Interviewer: What chemical problem does this site pose?

Designer: It mixes two demands. The target, a viral protein with a thioredoxin-like fold, offers greasy side chains (W8, V10, I31, M35, V43, I46) interspersed with charged ones: D32, D34 and D36 are acidic, K33, R39 and R44 basic. A binder has to cover the grease without leaving charges badly matched. Ours is a nanobody, a single antibody domain that makes contact mostly through three loops, CDR1 to CDR3.

Interviewer: Here are the two starting sequences, each numbered sequentially from its first residue.
Target: MKLATASWCVNCTPVKKYIEKHKLNIELLDIDKDMDEARKAGVRSIPALILEGKVSHIGAEQIINYLEEK
Starting nanobody: QVQLQESGGGLVQAGGSLRLSCAASGRFDLMGPAGWYRQAPGKERELVATITSEGSTKYADSVRGRFTIARDNAKNTVYLQMNSLNPEDTAVYYCNAAAHDLETNRGAFYWGQGTQVTVSS

Folding the sequences together gives this model.
Amino acid sequence: MKLATASWCVNCTPVKKYIEKHKLNIELLDIDKDMDEARKAGVRSIPALILEGKVSHIGAEQIINYLEEK
Amino acid sequence: QVQLQESGGGLVQAGGSLRLSCAASGRFDLMGPAGWYRQAPGKERELVATITSEGSTKYADSVRGRFTIARDNAKNTVYLQMNSLNPEDTAVYYCNAAAHDLETNRGAFYWGQGTQVTVSS
């Protein structure tokens, strides 16, 4: 499970804070360093949650709702 | 409203050079990575080169030593210098870049519409 993100991504901040607060084990995919990996996973906007190499949820609200339900 | 526009394509003889430009328009900044991809008829779109916001570059093996990607952040423009062109470089070249829309504060990847490069023998 990876979170596609960037340091300049304002809308990524709520997701990163949620992950830190709940100590979730989610790897960060920095789109600036791994642009082609993000493209191959289907990332078109950030934040995006990647499950098994593919985008599953987009935007902070959808991602946090998913993480809460797990 | 955010758009990437490629320019600089055209017809060139083998051994020649072209310089592609990718300029952004609208209320945004190029904030993250940019890259050039290409698609020849009947083939999948393939990576040509990428450049990070800090200027680090990567190249496909087929273009290493012949192509150079560069960026000018003050102009929100990405370039691809293509030297020693051969007919196998014939393709539509696409710019892809991460941009921050200043109006919506949204980060996303954008694609240009493409520019044709045709290399004749």

Designer: Every structure and every binding effect discussed here comes from computation, not from the bench.

Interviewer: The first mutant carries S53R in CDR2 and F109Y in CDR3. How do these replacements alter the way the binder recognises the target?

Designer: Recognition is predicted to worsen, by a wide margin. In the start, S53 hydrogen-bonds to the target's D32, while F109 packs on I31, M35, V43 and R44 and pairs backbone to backbone with R44. The mutant has no reliable modelled pose, so its new contacts can't be read. One possible reason is that tyrosine's added hydroxyl sits poorly among greasy side chains, but the pair can't be separated.

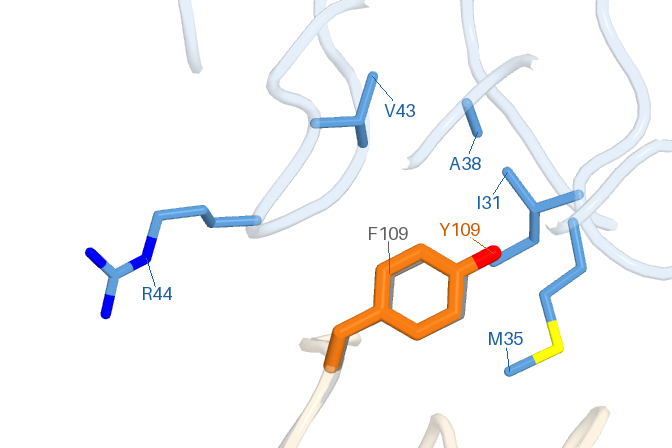
Close-up of F109Y, with the old side chain in gray, the new one in orange and the target's I31, M35, A38, V43 and R44 in blue. Throughout, dashed lines are the polar contacts of just the one model drawn; a bond that most other predictions lack is treated as absent in the text.

Interviewer: Next, G35K in CDR1 with S53T in CDR2. Compared with the best design so far, still the start, has binding improved?

Designer: No, the prediction is a large decline. The binder's K35 finds no lasting contact, and T53 loses the hydrogen bonds to the target's D32, only grazing W8. The whole pose moves, and framework residue Y37 loses its hydrogen bond to D36 and its packing on R39. A long, charged lysine in place of glycine may force that shift, though S53T could contribute.

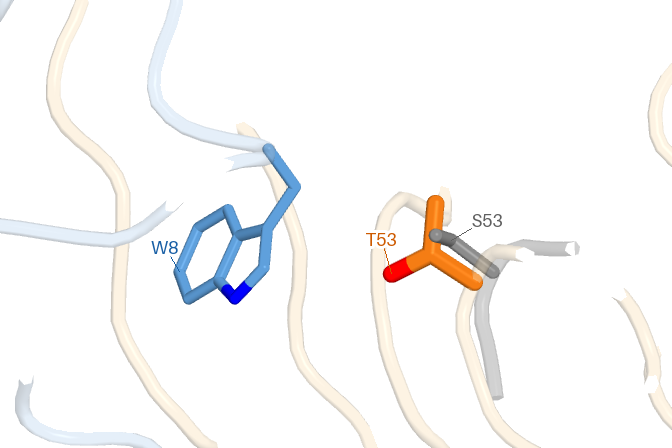
Close-up of S53T, with the old binder laid onto the new pose and the target's W8 shown.

Interviewer: Were the binder to carry M31L in CDR1 and S53I in CDR2, how would it fare against the best design so far?

Designer: Likely better, according to the predictions, so both replacements are carried forward. The contacts don't explain why. M31 packed on the target's W8, and L31 has no steady contact. S53 hydrogen-bonded to D32, whereas I53 only packs on it. F109 gains packing on A38, and N105 loses its packing on V10. What the result does suggest is that the hydrogen bonds from S53 are dispensable.

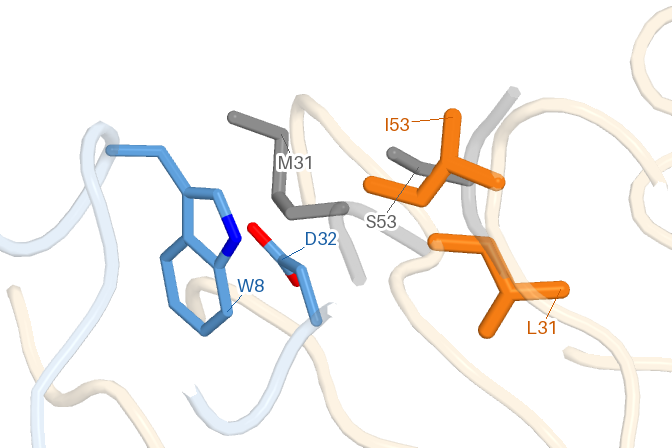
Close-up of M31L and S53I, with the target's W8 and D32.

Interviewer: A single replacement now, A108V in CDR3. How does it alter recognition?

Designer: Recognition improves in the predictions, and V108 joins the best design so far. A108 packed on the target's S45; V108 makes only light contact with R44 and S45. Around it, P33 gains packing on I31, and H100 and N105 gain packing on V10, while N105 gives up a backbone hydrogen bond to N11. The benefit may come from the larger greasy side chain settling the loop, since its own contacts don't account for it.

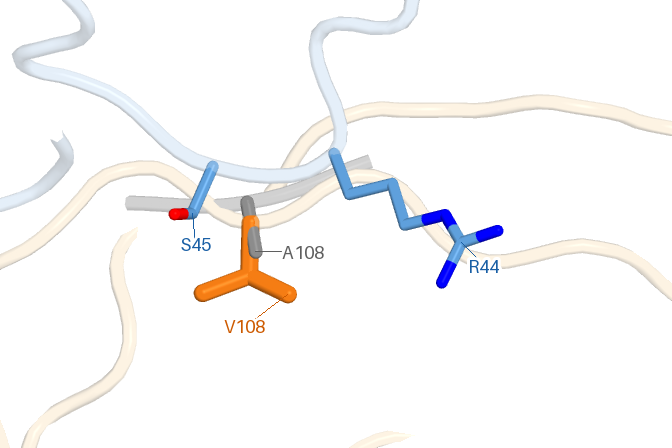
Close-up of A108V, with the target's R44 and S45.

Interviewer: H100Q, also in CDR3, stands alone too. Has binding improved over the best design so far?

Designer: No, predicted binding is on a par, so H100 stays. H100 packs on the target's W8 and V10. Q100 keeps both contacts and adds a side-chain hydrogen bond to the backbone of V10, while L30 lets go of W8. Glutamine, like histidine, is polar and mid-sized, which may be why the swap costs so little.

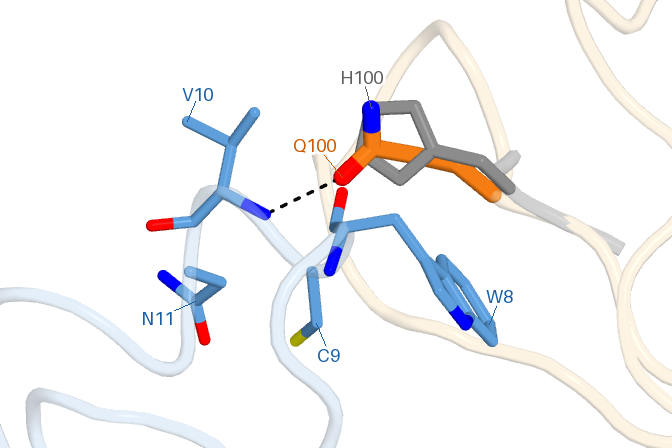
Close-up of H100Q, with the target's W8, C9, V10 and N11.

Interviewer: Were the binder to carry P33H in CDR1 and N105T in CDR3, how would it fare?

Designer: Likely far worse than the best design so far, as modelled. P33 packs on the target's I31, D32 and M35. H33 gains hydrogen bonds to D32 but no longer packs on I31. T105 keeps N105's contacts and adds a hydrogen bond to N11. Y37, meanwhile, loses its hydrogen bond to D36. Polar histidine may be a poor trade for greasy proline beside I31, yet the pair leaves that unproven.

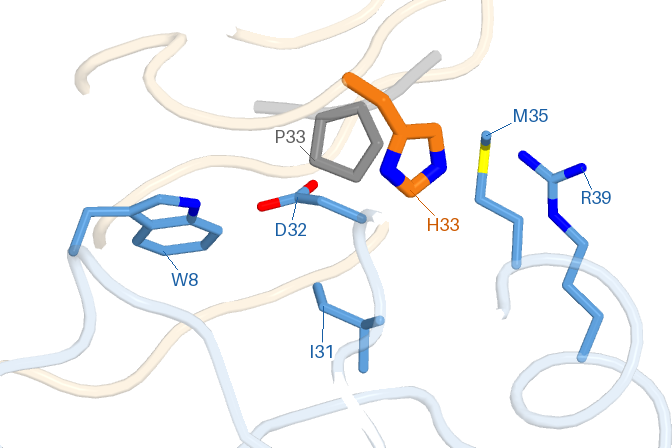
Close-up of P33H, with the target's W8, I31, D32, M35 and R39.

Interviewer: The same CDR1 position again: P33V, together with I53R in CDR2. How do they alter recognition?

Designer: Recognition is predicted to improve, and both replacements are kept. V33 holds all of P33's packing, on the target's I31, D32 and M35. I53 packed on W8 and D32, but R53 has no steady contact. Elsewhere T50 gains packing on M35, and K58 loses a salt bridge with D34. Arginine's positive charge may suit this acidic neighbourhood at a distance, but the contacts don't show it, and neither replacement can be credited alone.

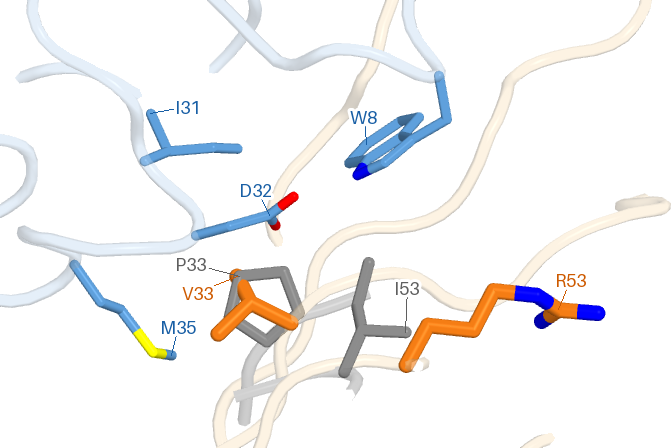
Close-up of P33V and I53R, with the target's W8, I31, D32 and M35.

Interviewer: Now T104A and G107D, both in CDR3. Has binding improved?

Designer: No, it is predicted to decline sharply. T104 only brushes the target's N11, whereas G107 forms a backbone-backbone hydrogen bond with I46. No trustworthy pose emerges for the mutant. A bulkier, charged aspartate may not fit where glycine's backbone lies so close to the target.

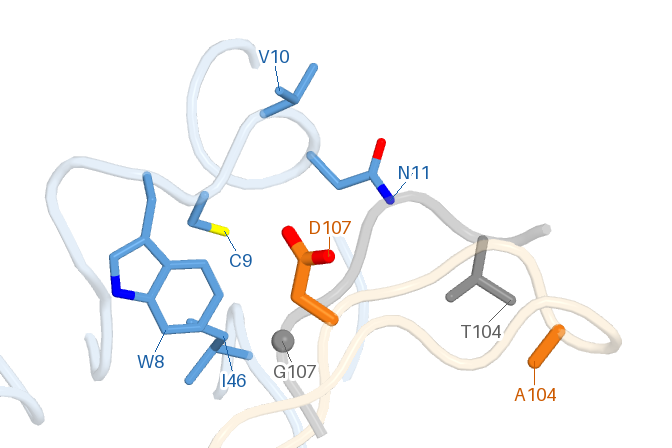
Close-up of T104A and G107D, with the target's W8, C9, V10, N11 and I46.

Interviewer: Were the binder to carry G32L in CDR1 and T104H in CDR3, how would it fare?

Designer: Likely far worse than the best design so far, by the same predictions. G32 lightly touches the target's W8, and L32 packs on it firmly. But L30 and H100 both lose their packing on W8, and V33 loses I31. H104 makes no steady contact. The larger leucine may be crowding out its neighbours, so a new contact isn't necessarily a net gain.

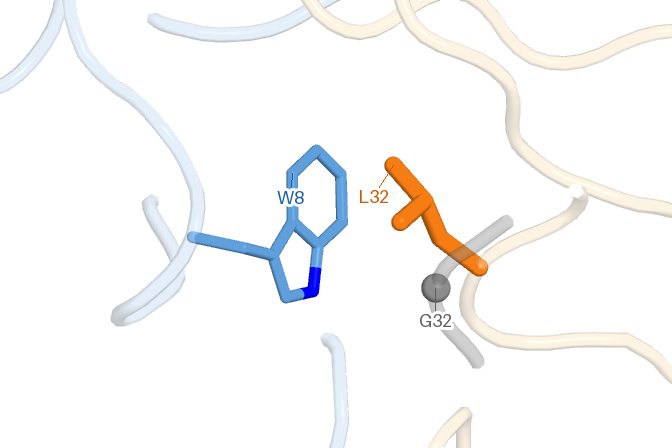
Close-up of G32L, with the target's W8.

Interviewer: G32I in CDR1 with G107A in CDR3. How do they alter recognition?

Designer: Recognition worsens greatly in the predictions. The two glycines supply the light touch on the target's W8 and the backbone pairing with I46, and the mutant has no dependable pose to compare. Added bulk at either glycine may be the trouble; which one matters more is unknown.

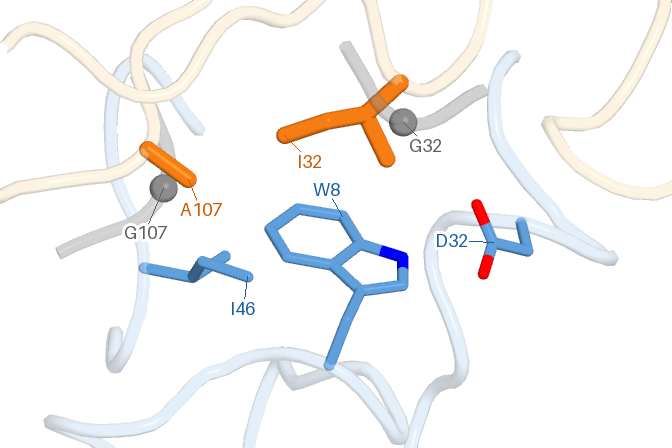
Close-up of G32I and G107A, with the target's W8, D32 and I46.

Interviewer: K58R in CDR2 with G107L in CDR3. Has binding improved on the best design so far?

Designer: No, the computed result is much worse. R58 keeps K58's hydrogen bond to the backbone of the target's K33 and also packs on that residue. L107 keeps the backbone pairing with I46 and adds packing on W8, C9 and I46. Yet L30 and H100 lose W8, and Y37 loses its hydrogen bond to D36. Leucine's bulk may be displacing those neighbours.

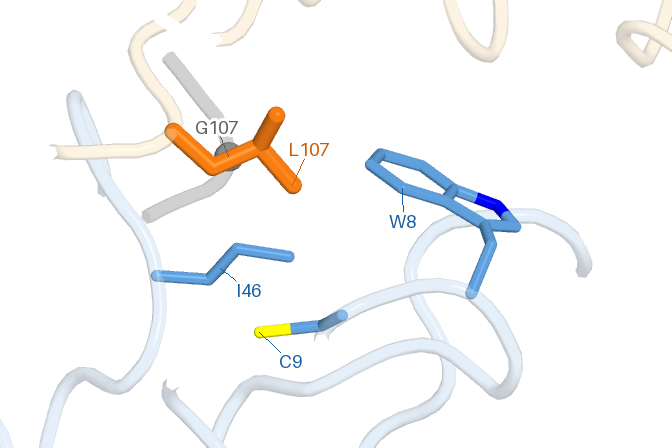
Close-up of G107L, with the target's W8, C9 and I46.

Interviewer: Were the binder to carry T104D and F109I, both in CDR3, how would it fare?

Designer: Likely worse than the best design so far, though the predicted drop is less severe than a collapse. I109 still packs on the target's I31, M35 and V43 and keeps the backbone pairing with R44, but not the packing on R44. D104 barely touches N11, as T104 did. V33 loses I31 and M35. Isoleucine lacks phenylalanine's broad aromatic face, which may explain part of the loss.

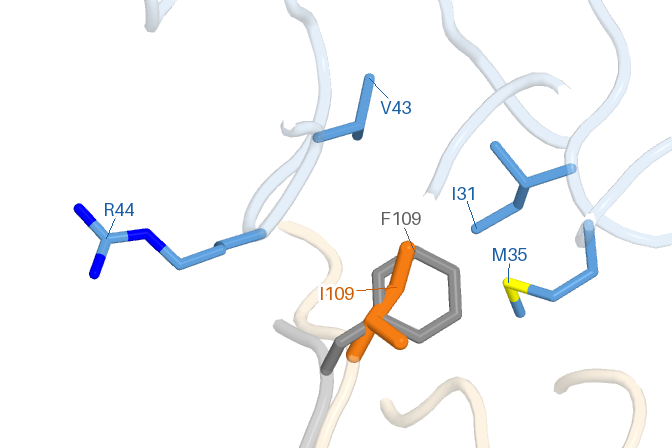
Close-up of F109I, with the target's I31, M35, V43 and R44.

Interviewer: V33K in CDR1 with K58E in CDR2. How do they alter recognition?

Designer: Recognition is predicted to worsen greatly. The binder's K33 packs on the target's M35 and gains a backbone hydrogen bond to D32, but loses V33's packing on I31. E58 drops K58's hydrogen bond to the backbone of the target's K33. Y37 again loses its hydrogen bond to D36. A negative charge at 58, in an acid-rich area, may be unwelcome.

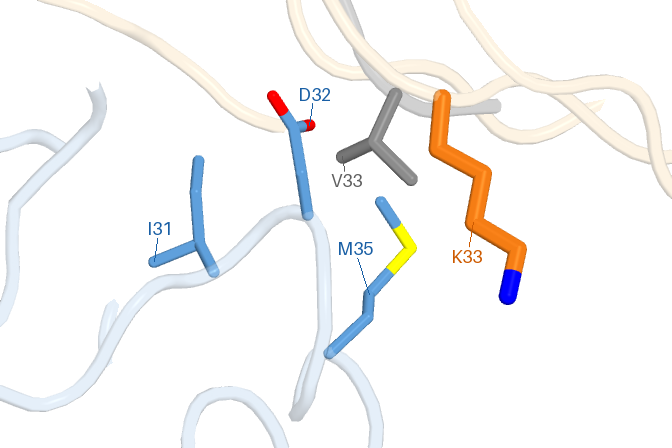
Close-up of V33K, with the target's I31, D32 and M35.

Interviewer: N105G and G107P, both in CDR3. Has binding improved?

Designer: No, a large decline is predicted. N105 packs on the target's V10 and N11 and pairs with N11 through its backbone, as G107 does with I46. The mutant yields no reliable pose. Proline's rigid ring may disturb that backbone pairing, though N105G could share the blame.

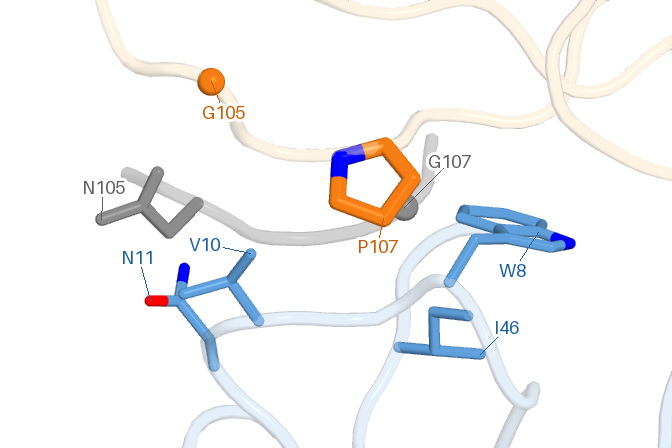
Close-up of N105G and G107P, with the target's W8, V10, N11 and I46.

Interviewer: Were the binder to carry G107S and F109S, again in CDR3, how would it fare?

Designer: Likely far worse than the best design so far, on the computed evidence. Once more the pose can't be trusted, so only the old contacts are informative: G107's pairing with I46, and F109's packing on I31, M35, V43 and R44. Small, polar serine can't fill the space of an aromatic ring, which may be much of the problem.

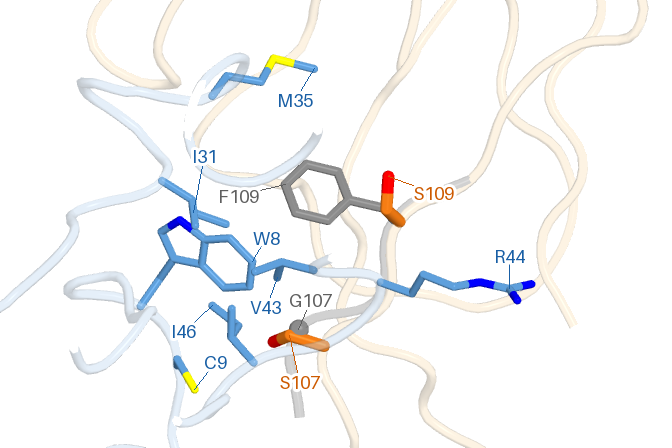
Close-up of G107S and F109S, with the variant laid onto the earlier design's pose and the target's W8, C9, I31, M35, V43, R44 and I46 shown.

Interviewer: N105K, on its own. How does it alter recognition?

Designer: Recognition is essentially unchanged in the predictions, so N105 stays. K105 retains the packing on the target's V10 and N11 and the backbone pairing with N11. Since all those contacts survive, the added charge seems to be tolerated here.

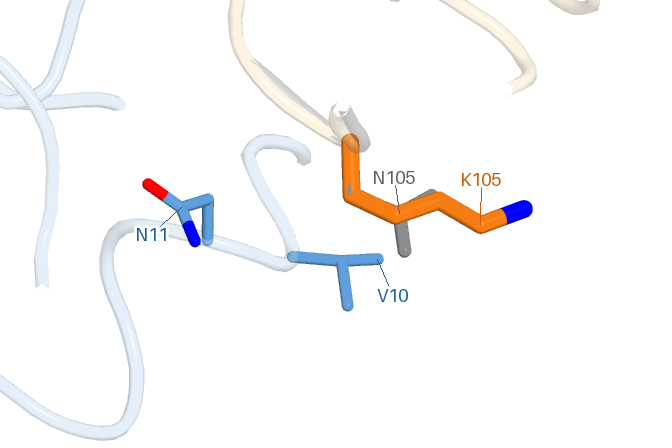
Close-up of N105K, with the target's V10 and N11.

Interviewer: Which design stands as the best overall?

Designer: The one carrying M31L, P33V, S53R and A108V, predicted to bind far better than the start.
Best design: QVQLQESGGGLVQAGGSLRLSCAASGRFDLLGVAGWYRQAPGKERELVATITREGSTKYADSVRGRFTIARDNAKNTVYLQMNSLNPEDTAVYYCNAAAHDLETNRGVFYWGQGTQVTVSS

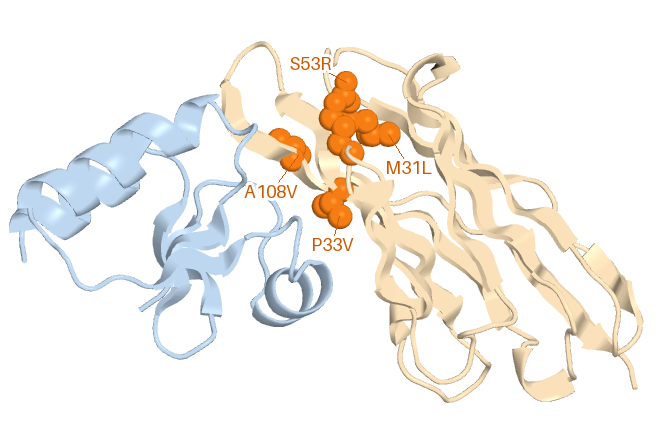
The whole complex, with the target in pale blue, the binder in pale orange and the side chains that differ from the start as orange spheres.

Interviewer: So what does this target want from a binder?

Designer: The predictions favor an aromatic anchor at 109: phenylalanine covers I31, M35, V43 and R44, and tyrosine, isoleucine and serine all appear in losing pairs. They favor glycine at 107, beside I46, since five different substitutes each came with a loss. Glycine at 32 and 35 also looks safer than bulk. All of these were tested only in pairs, so the case is strong for 107 and softer for the others.

Position 33 appears to want a compact, greasy side chain against I31 and M35; histidine and lysine reached D32 but came with losses. Valine at 108 has the clearest support, because it was tested alone. Position 100 accepts histidine or glutamine, and 105 asparagine or lysine. Position 53 is permissive: arginine appears in both a losing and a winning pair, so context matters. Lysine at 58 is worth keeping, though its alternatives were never tested alone.

Watch Y37 as well. It was never changed, yet its hydrogen bond to D36 disappears in several of the heavily losing mutants. Avoid buying one new contact, especially on W8, at the expense of the neighbours already there.